The surface of the Mobiluncus tail terminator covered by this nanobody takes in a helix, the loop that follows it, and the end of a nearby strand. The structures and binding outcomes below are all predictions, with no affinity measurements behind them.

Target sequence (possibly a single domain): MGVFPDVVQMMVERISQLPDEPLVVKALPVDWREQLPVVHVTPGGGTQGFLERVTRINVDVYAAYPPAEGSESAEVLAERIHEFLVPGVGFSSCFETMEGFADEVECDPIPTTIPYQIDDVALVSATYHVTTRQQ

Starting nanobody: EVQLAESGGGLVEPGGSLRLSCAASGRTDSILSMGWGRQAPGKQRELVATISSDGKTLYVDSVKGRFTISRDNAKNTVYLQMNSLKPEDTAVYYCNALTYLNPNTFRRSWGQGTQVTVSS

Backbone model:
């Protein structure tokens, strides 16, 4: 019998595959404002069906506001992550990492700028629904 | 911090073989996995093969059966044996390592790259 994989770890590993990867964290370190951009990956619950589990994973992108010269905004980085995780029509969203295999990834809510943030920091948040089976 | 040094790239005819090496130094005890990515001209970098510290391997479908990743844990070195090379394997190959800075903080580091060219 297999086990359901650790989906937070899967998403950390997957997002870390991006070129020019930002710091990816499961918890914001004390000095996170000095390490921008930071991608914060947290669980948001889920549902279990007969053969599969759908796990909600929050992906919060923190970046400098305004962006430093030559750097991308939180909105641009969040969209790059989204396009990587949930490619368009005709492409599969399944992926594999050392932690496990995901059959499908969907995004809801889509990347959304969160107002009233700390001065000089922008936050864009999205939730990804990751389908896995025991493995 | 982890430093990565690649070697072994070159020019080879279709059907030939190459072996890439990557040595890691620095904070090597924080490495969760090492591997190889590649970037062909005009394309995004893609991961090709990855090996965990306990020896589990992953490959992209286009190289399965042709490429073999292996690791010498004592030397913190990974190898990519590339057989049956095709022109579409032409790319700069980058070694990479996924490390944790602490149990909640992760970073992937990349080497400088080594050119592999498959051409008649």
């Amino acid at each position: 019998m297999g086990v359901f994989p650790d989906v937070v770890q899967m998403m950390v590993e997957r997002i870390s595959q991006l070129p020019d990867e930002p710091l990816v964290v499961k918890a914001l370190p004390v000095d996170w404002r000095e390490q921008l951009p930071v991608v914060h990956v947290t669980p948001g619950g889920g549902t279990q069906g007969f053969l599969e589990r759908v796990t909600r994973i929050n992906v919060d992108v923190y970046a400098a506001y305004p962006p430093a010269e030559g750097s991308e905004s939180a909105e641009v980085l969040a969209e790059r992550i989204h396009e990587f995780l949930v490619p368009g029509v005709g492409f599969s969203s399944c992926f594999e990492t050392m932690e496990g295999f995901a059959d499908e990834v969907e995004c809801d809510p889509i990347p959304t700028t969160i107002p009233y943030q700390i001065d000089d920091v922008a936050l864009v948040s999205a939730t990804y629904h990751v389908t896995t089976r025991q493995q | 911090e982890v430093q990565l040094a690649e070697s072994g790239g070159g020019l080879v005819e279709p059907g030939g073989s190459l072996r890439l090496s990557c040595a890691a130094s620095g904070r090597t005890d924080s490495i969760l996995s090492m591997g190889w990515g590649r970037q062909a001209p005009g394309k995004q970098r893609e991961l090709v093969a990855t090996i965990s510290s306990d020896g589990k391997t992953l490959y992209v479908d286009s190289v399965k059966g042709r490429f073999t990743i292996s690791r010498d844990n004592a030397k913190n070195t990974v190898y990519l044996q590339m057989n049956s090379l095709k022109p579409e394997d032409t790319a700069v190959y980058y070694c990479n390592a996924l490390t944790y800075l602490n149990p909640n903080t992760f970073r992937r580091s990349w080497g400088q790259g080594t050119q592999v060219t498959v051409s008649s």

Numbering runs sequentially along each chain, and mutations always refer to the nanobody. At the start, CDR3 lies along the target's loop, with Phe106 and Asn104 making backbone hydrogen bonds to target Val24 and Lys26. CDR2 gathers around target Met98. Each design is built from the current lead and compared with it.

## Design 1: S33T, K56N

Ser33 in CDR1 has no steady contact, while Lys56 in CDR2 packs against target Met98 and hydrogen-bonds to its backbone. The calculation disfavors the pair. Both new residues only graze Met98, though framework Arg45 gains contact with target Pro19. The shorter asparagine probably cannot replace lysine's reach, but neither mutation is tested alone.

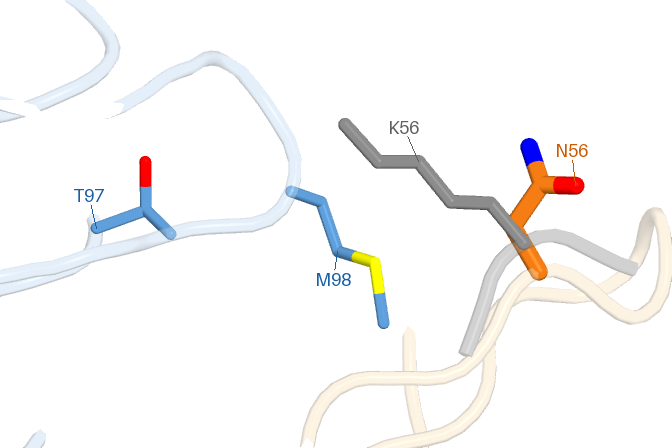
K56N beside target Thr97 and Met98, with the old side chain gray, the new one orange and target residues blue. The close-ups each come from a single predicted structure, whose polar contacts are dashed; the text goes by what most predictions agree on, which may be fewer bonds.

## Design 2: S33T, K56N, L98F

The same pair is joined by a mutation at CDR3 Leu98, which only brushes target Glu13 and Ser16. This design is strongly favored, and all three mutations enter the lead. Phe98 packs against Val12, Glu13 and Ser16 of the target's helix. The binder's Arg108 trades its contacts with target Glu21 for hydrogen bonds to Ser16 and the Glu13 backbone. Comparison with design 1 credits L98F, whose broad ring likely covers helix surface that leucine hardly reaches.

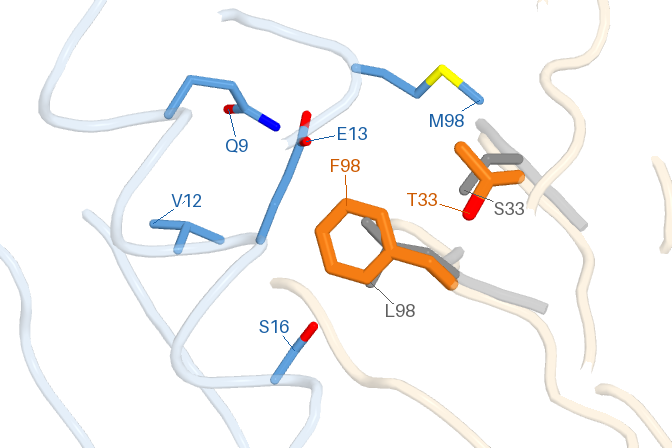
L98F and S33T with target Gln9, Val12, Glu13, Ser16 and Met98.

## Design 3: T33V, L58Y, F106Y

Thr33 grazes target Met98, Leu58 packs on target Glu96, Thr97 and Met98, and Phe106 rests against target Val12 and Lys26. The result is heavily disfavored. The nanobody shifts pose, with Tyr58 on target Gln17, Val33 on target Phe101, and Tyr106 hydrogen-bonded to target Asp103, Arg133 and Gln134. The added hydroxyls may fit the original site poorly.

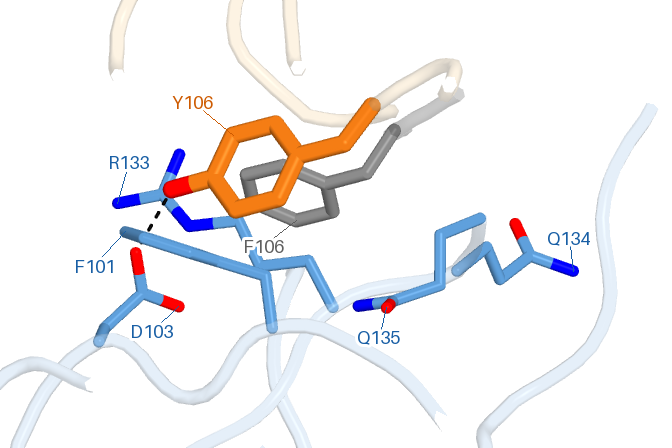
F106Y with target Phe101, Asp103, Arg133, Gln134 and Gln135, the old binder superimposed on this design's pose.

## Design 4: T33I, R107L

Both original residues make only light contact, Thr33 with target Met98 and Arg107 with target Glu21, Pro22 and Leu23. The calculation strongly disfavors the change and finds no reliable pose. Losing a positive charge near Glu21 could matter, but such faint contacts explain little.

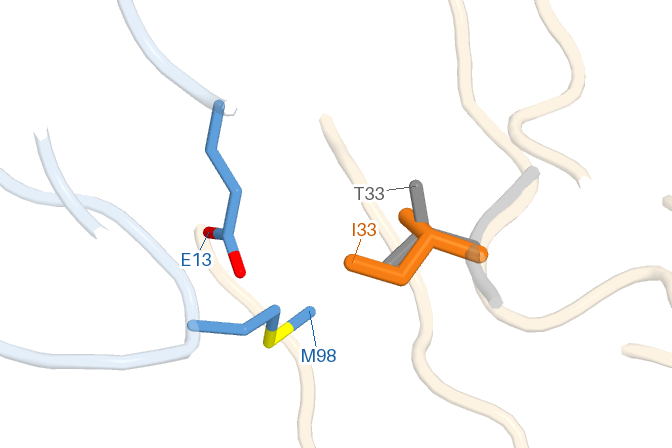
T33I near target Glu13 and Met98, overlaid on the lead's pose.

## Design 5: N56K, L58R, P103S

Asn56 and Pro103 skim target Met98 and Lys26, respectively, while Leu58 lies against target Glu96 through Met98. This combination is disfavored by a wide margin, and its placement is uncertain. Lys56 is compatible with the starting pose, so suspicion falls more on charging position 58 or loosening CDR3 by removing proline.

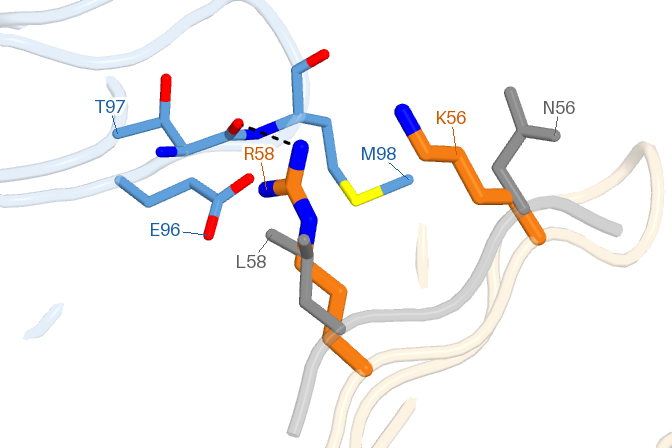
L58R and N56K with target Glu96, Thr97 and Met98.

## Design 6: T99L

Thr99 in CDR3 has no lasting contact with the target. The calculation favors leucine here, and it joins the lead. Leu99 makes no steady contact either, and some packing elsewhere disappears, including that of Phe98 on target Val12. The contacts do not explain the gain, which might come from support for the CDR3 conformation.

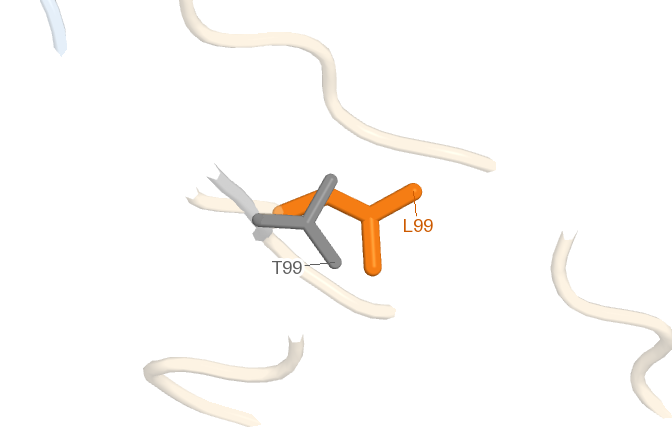
T99L, with no target residue close enough to draw.

## Design 7: L58W, F98W, F106Y

Three packing residues grow: Leu58 on target Glu96 through Met98, Phe98 on target Glu13 and Ser16, and Phe106 on target Val12 and Lys26. The design is strongly disfavored. Its altered pose resembles that of design 3, with Trp58 on target Gln17, Tyr106 near target Asp103 and Arg133, and Trp98 against target Phe101 and its neighbors. Both designs carry Tyr106 and an aromatic at 58, so either feature could drive the move.

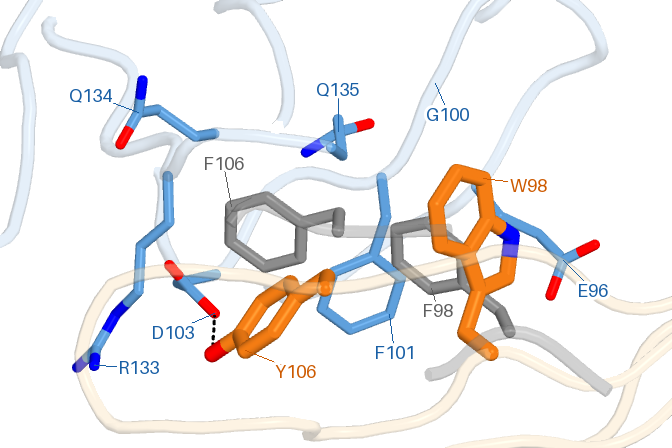
F106Y and F98W with target Glu96, Gly100, Phe101, Asp103 and Arg133 through Gln135, the old binder superimposed on this design's pose.

## Design 8: N104R

Asn104 pairs its backbone with target Lys26 and packs against that residue and Ala27. Arginine is heavily disfavored, leaving no dependable pose. A backbone bond could in principle survive the swap, so the likely trouble is a long, positive side chain beside the target's lysine.

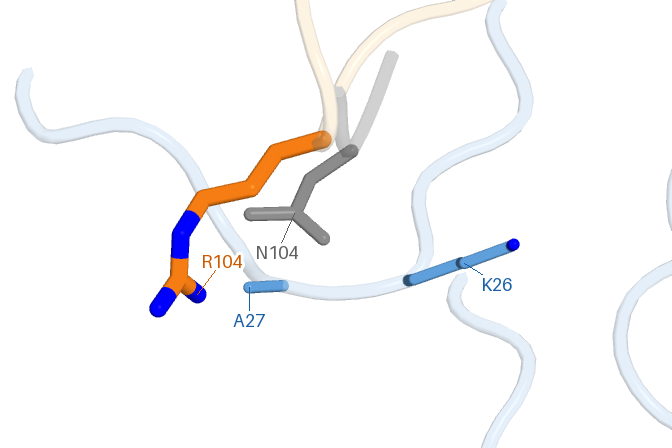
N104R beside target Lys26 and Ala27, overlaid on the lead's pose.

## Design 9: L58N

Leu58 covers target Glu96, Thr97 and Met98, where the strand ends. The calculation strongly disfavors asparagine and cannot place the nanobody with confidence. The two side chains are similar in size, which suggests that leucine's nonpolar character matters here.

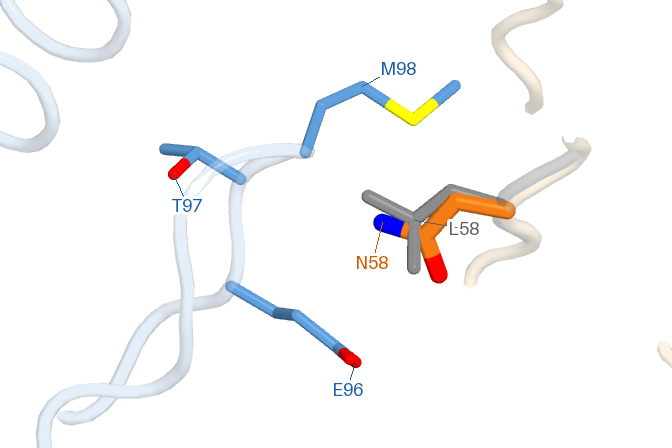
L58N with target Glu96, Thr97 and Met98, overlaid on the lead's pose.

## Design 10: F98T, R108E

Phe98 packs on target Glu13 and Ser16, and Arg108 hydrogen-bonds to both while also touching Gln17. The pair is sharply disfavored, and no convincing pose emerges. Threonine offers much less packing surface, while glutamate cannot donate arginine's hydrogen bonds and brings negative charge toward target Glu13. Either could undo the hold on the helix.

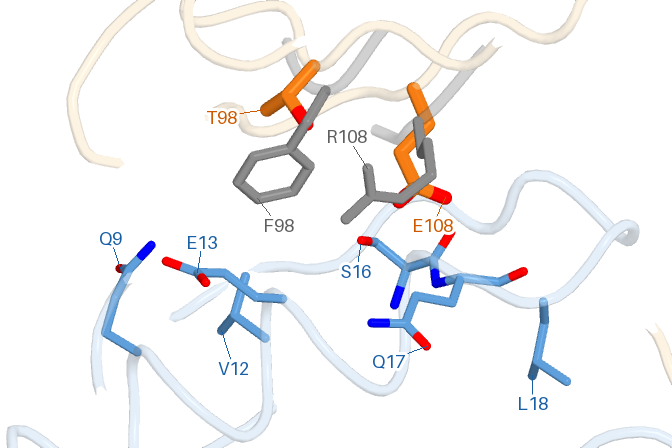
R108E and F98T with target Gln9, Val12, Glu13 and Ser16 through Leu18, overlaid on the lead's pose.

## Design 11: T57A, T105M

Thr57 lightly touches target Met98, and Thr105 packs on target Leu23 and Val25. This design is strongly disfavored by the calculation. Ala57 still grazes Met98, and Met105 keeps both contacts while reaching target Pro29. However, the binder's Arg107 loses its hydrogen bond to the target's Glu21 backbone, and Arg108 loses its bonds to the helix. The longer methionine may displace CDR3, although T57A could contribute.

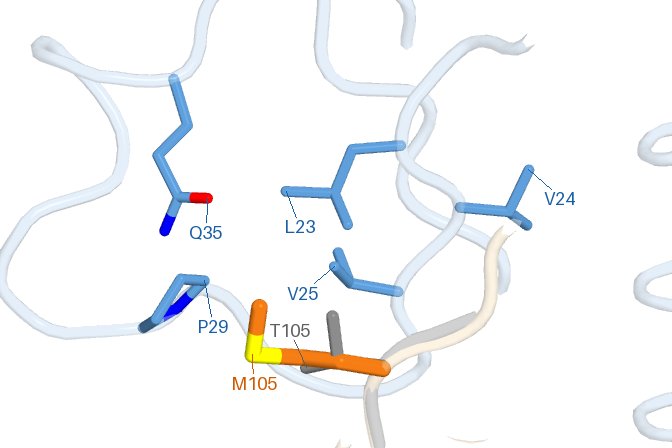
T105M with target Leu23, Val24, Val25, Pro29 and Gln35.

## Design 12: T33G

Thr33 makes only glancing contact with target Met98. Removing its side chain is heavily disfavored. Gly33 remains at the fringe, and the binder's Ser52 and Phe98 gain packing on Met98, while Arg107 and Trp110 lose contact with target Leu23 and Gln17, respectively. These shifts hardly account for so large a penalty, and glycine may instead make the end of CDR1 too flexible.

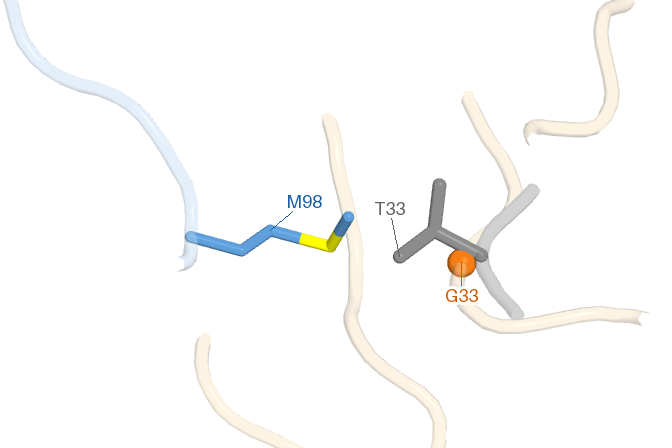
T33G near target Met98.

## Design 13: S52V, F106Y, R107T

Ser52 skims target Met98, Phe106 packs on target Val12 and Lys26, and Arg107 lies on target Leu23 while bonding to the Glu21 backbone. The calculation strongly disfavors the set, and the pose is unresolved. Threonine probably lacks arginine's reach. Tyr106 again accompanies loss of the original pose, though it is never tested alone.

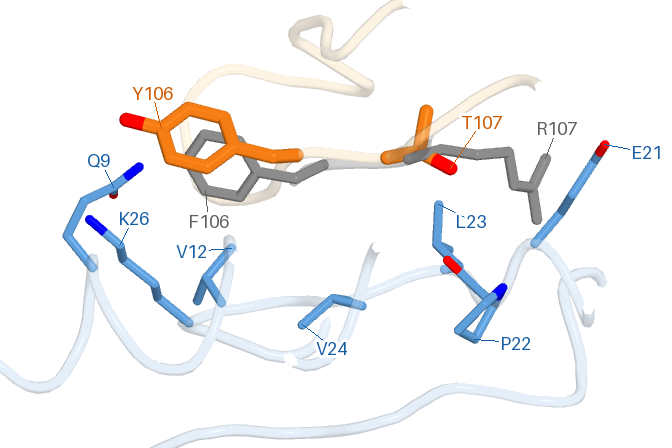
F106Y and R107T with target Gln9, Val12, Glu21 through Val24 and Lys26, overlaid on the lead's pose.

## Design 14: L58M, R107I, S109N

Leu58 sits on target Glu96 through Met98, Arg107 engages target Glu21 and Leu23, and Ser109 just brushes Glu21. The trio is disfavored by a large margin, with no trustworthy pose. Isoleucine has no side-chain hydrogen bond to offer, and flexible methionine may pack less snugly than leucine, but the effects cannot be separated.

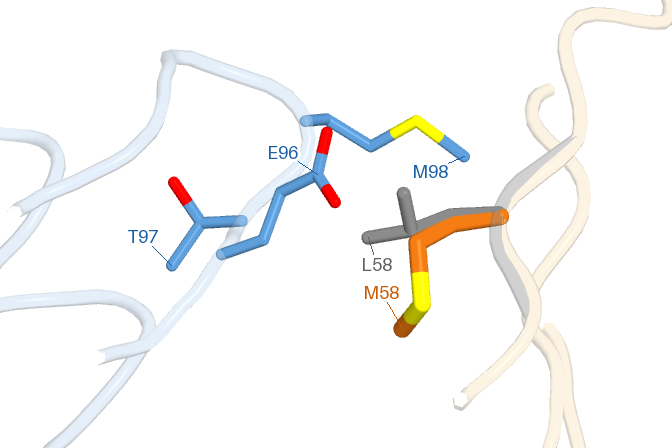
L58M with target Glu96, Thr97 and Met98, overlaid on the lead's pose.

## Design 15: T50K, S52R, R108K

Thr50 packs against target Met98, Ser52 grazes it, and Arg108 bonds to target Glu13 and Ser16. Again the design is strongly disfavored and cannot be placed reliably. Two long, charged side chains may crowd Met98, and lysine at 108 keeps the charge without arginine's broad hydrogen-bonding group.

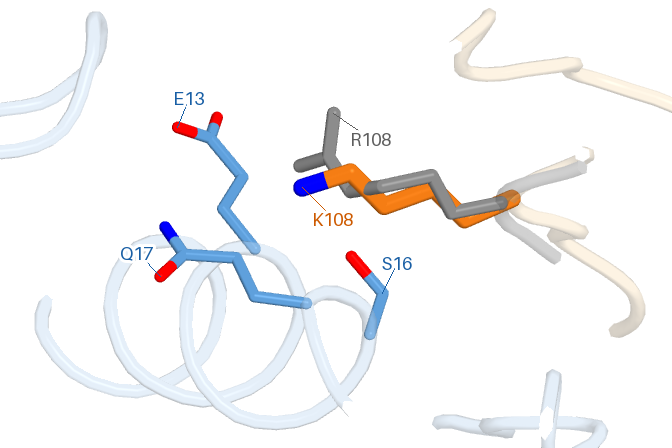
R108K with target Glu13, Ser16 and Gln17, overlaid on the lead's pose.

## Design 16: L101Y, T105N, F106W

Leu101 brushes target Leu23, Thr105 packs on target Leu23 and Val25, and Phe106 contacts target Val12 and Lys26. The calculation heavily disfavors these mutations and settles on no clear pose. Asparagine may suit its nonpolar neighbors poorly, and tryptophan may be too bulky to preserve the backbone pairing with target Val24.

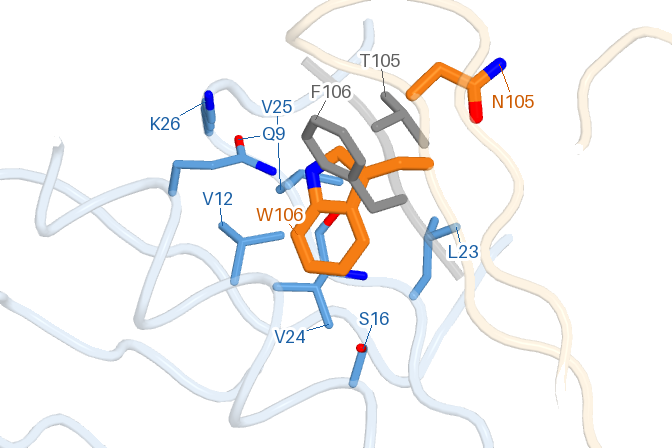
F106W and T105N with target Gln9, Val12, Ser16 and Leu23 through Lys26, overlaid on the lead's pose.

## Design 17: S52D, Y100Q

Ser52 is at the edge of target Met98, and Tyr100 has no steady contact. The pair is favored and becomes part of the lead. Asp52 packs on Met98, Gln100 stays clear of the target, and the binder's Phe98 regains target Val12. Slightly fuller packing is a plausible reason, though neither mutation can be credited alone.

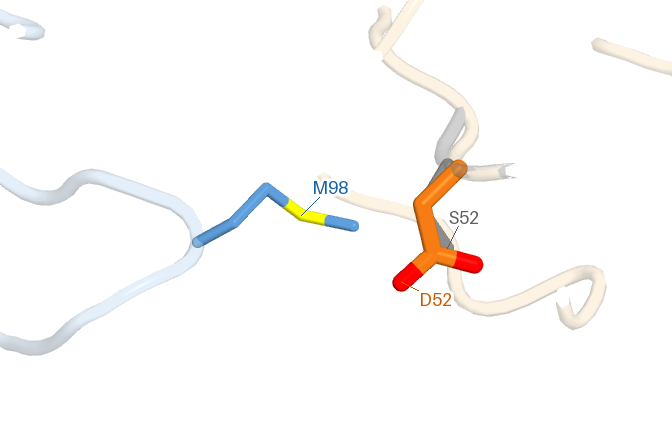
S52D beside target Met98.

## Design 18: R107G

Arg107 packs on target Leu23 and hydrogen-bonds to the Glu21 backbone. Glycine is disfavored by the calculation. It only grazes Glu21, and the binder's Trp110 loses packing there, although Arg108 adds a bond to the target's Ser16 backbone. Arginine probably helps secure this part of the loop.

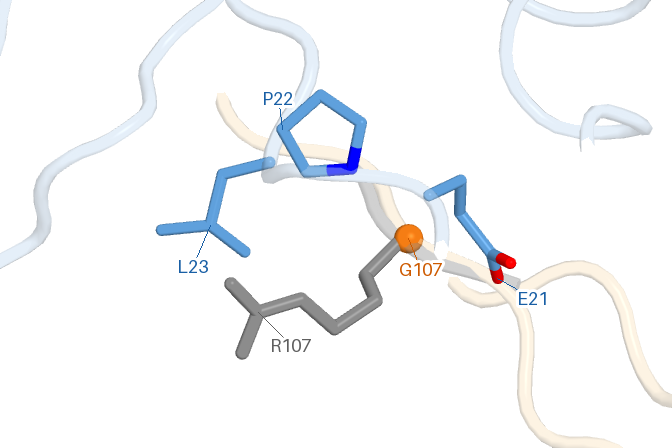
R107G with target Glu21, Pro22 and Leu23.

## What the target wants

The best overall is design 17, carrying S33T, S52D, K56N, L98F, T99L and Y100Q. It is strongly favored over the start, with a confidently predicted interface.

Final nanobody: EVQLAESGGGLVEPGGSLRLSCAASGRTDSILTMGWGRQAPGKQRELVATIDSDGNTLYVDSVKGRFTISRDNAKNTVYLQMNSLKPEDTAVYYCNAFLQLNPNTFRRSWGQGTQVTVSS

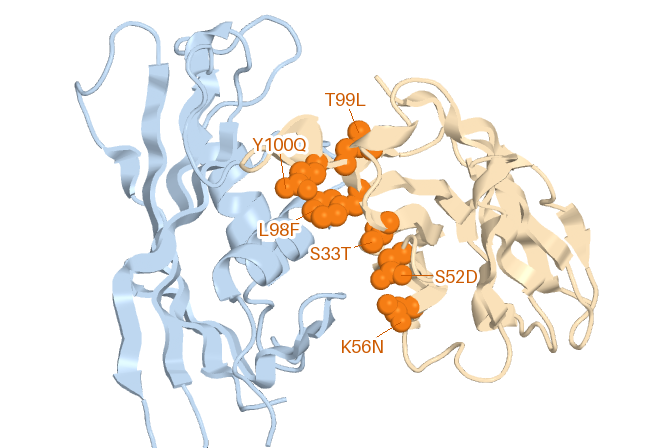
The final complex, with the target pale blue, the binder pale orange and side chains that differ from the start as orange spheres.

Against the target's helix, the predictions favor phenylalanine at binder position 98, the clearest single gain, with Arg108 supplying hydrogen bonds. Along the target's loop, they favor keeping Asn104 and Phe106 for backbone pairing, compact Thr105 against Leu23 and Val25, and Arg107 reaching Glu21. Framework Arg45, Leu47 and Trp110 add contacts around target Gln17 through Glu21. Around target Met98, the preferred arrangement is nonpolar Leu58 with short side chains at 50 and 52. Leu99 is favored without steady target contact.

The clearest things to avoid are arginine at 104, asparagine at 58, and glycine at 33 or 107. Larger aromatics at 58, 98 or 106, long positive residues at 50 and 52, and replacements for Thr105 or Arg108 are also disfavored, but that evidence comes only from combined mutations.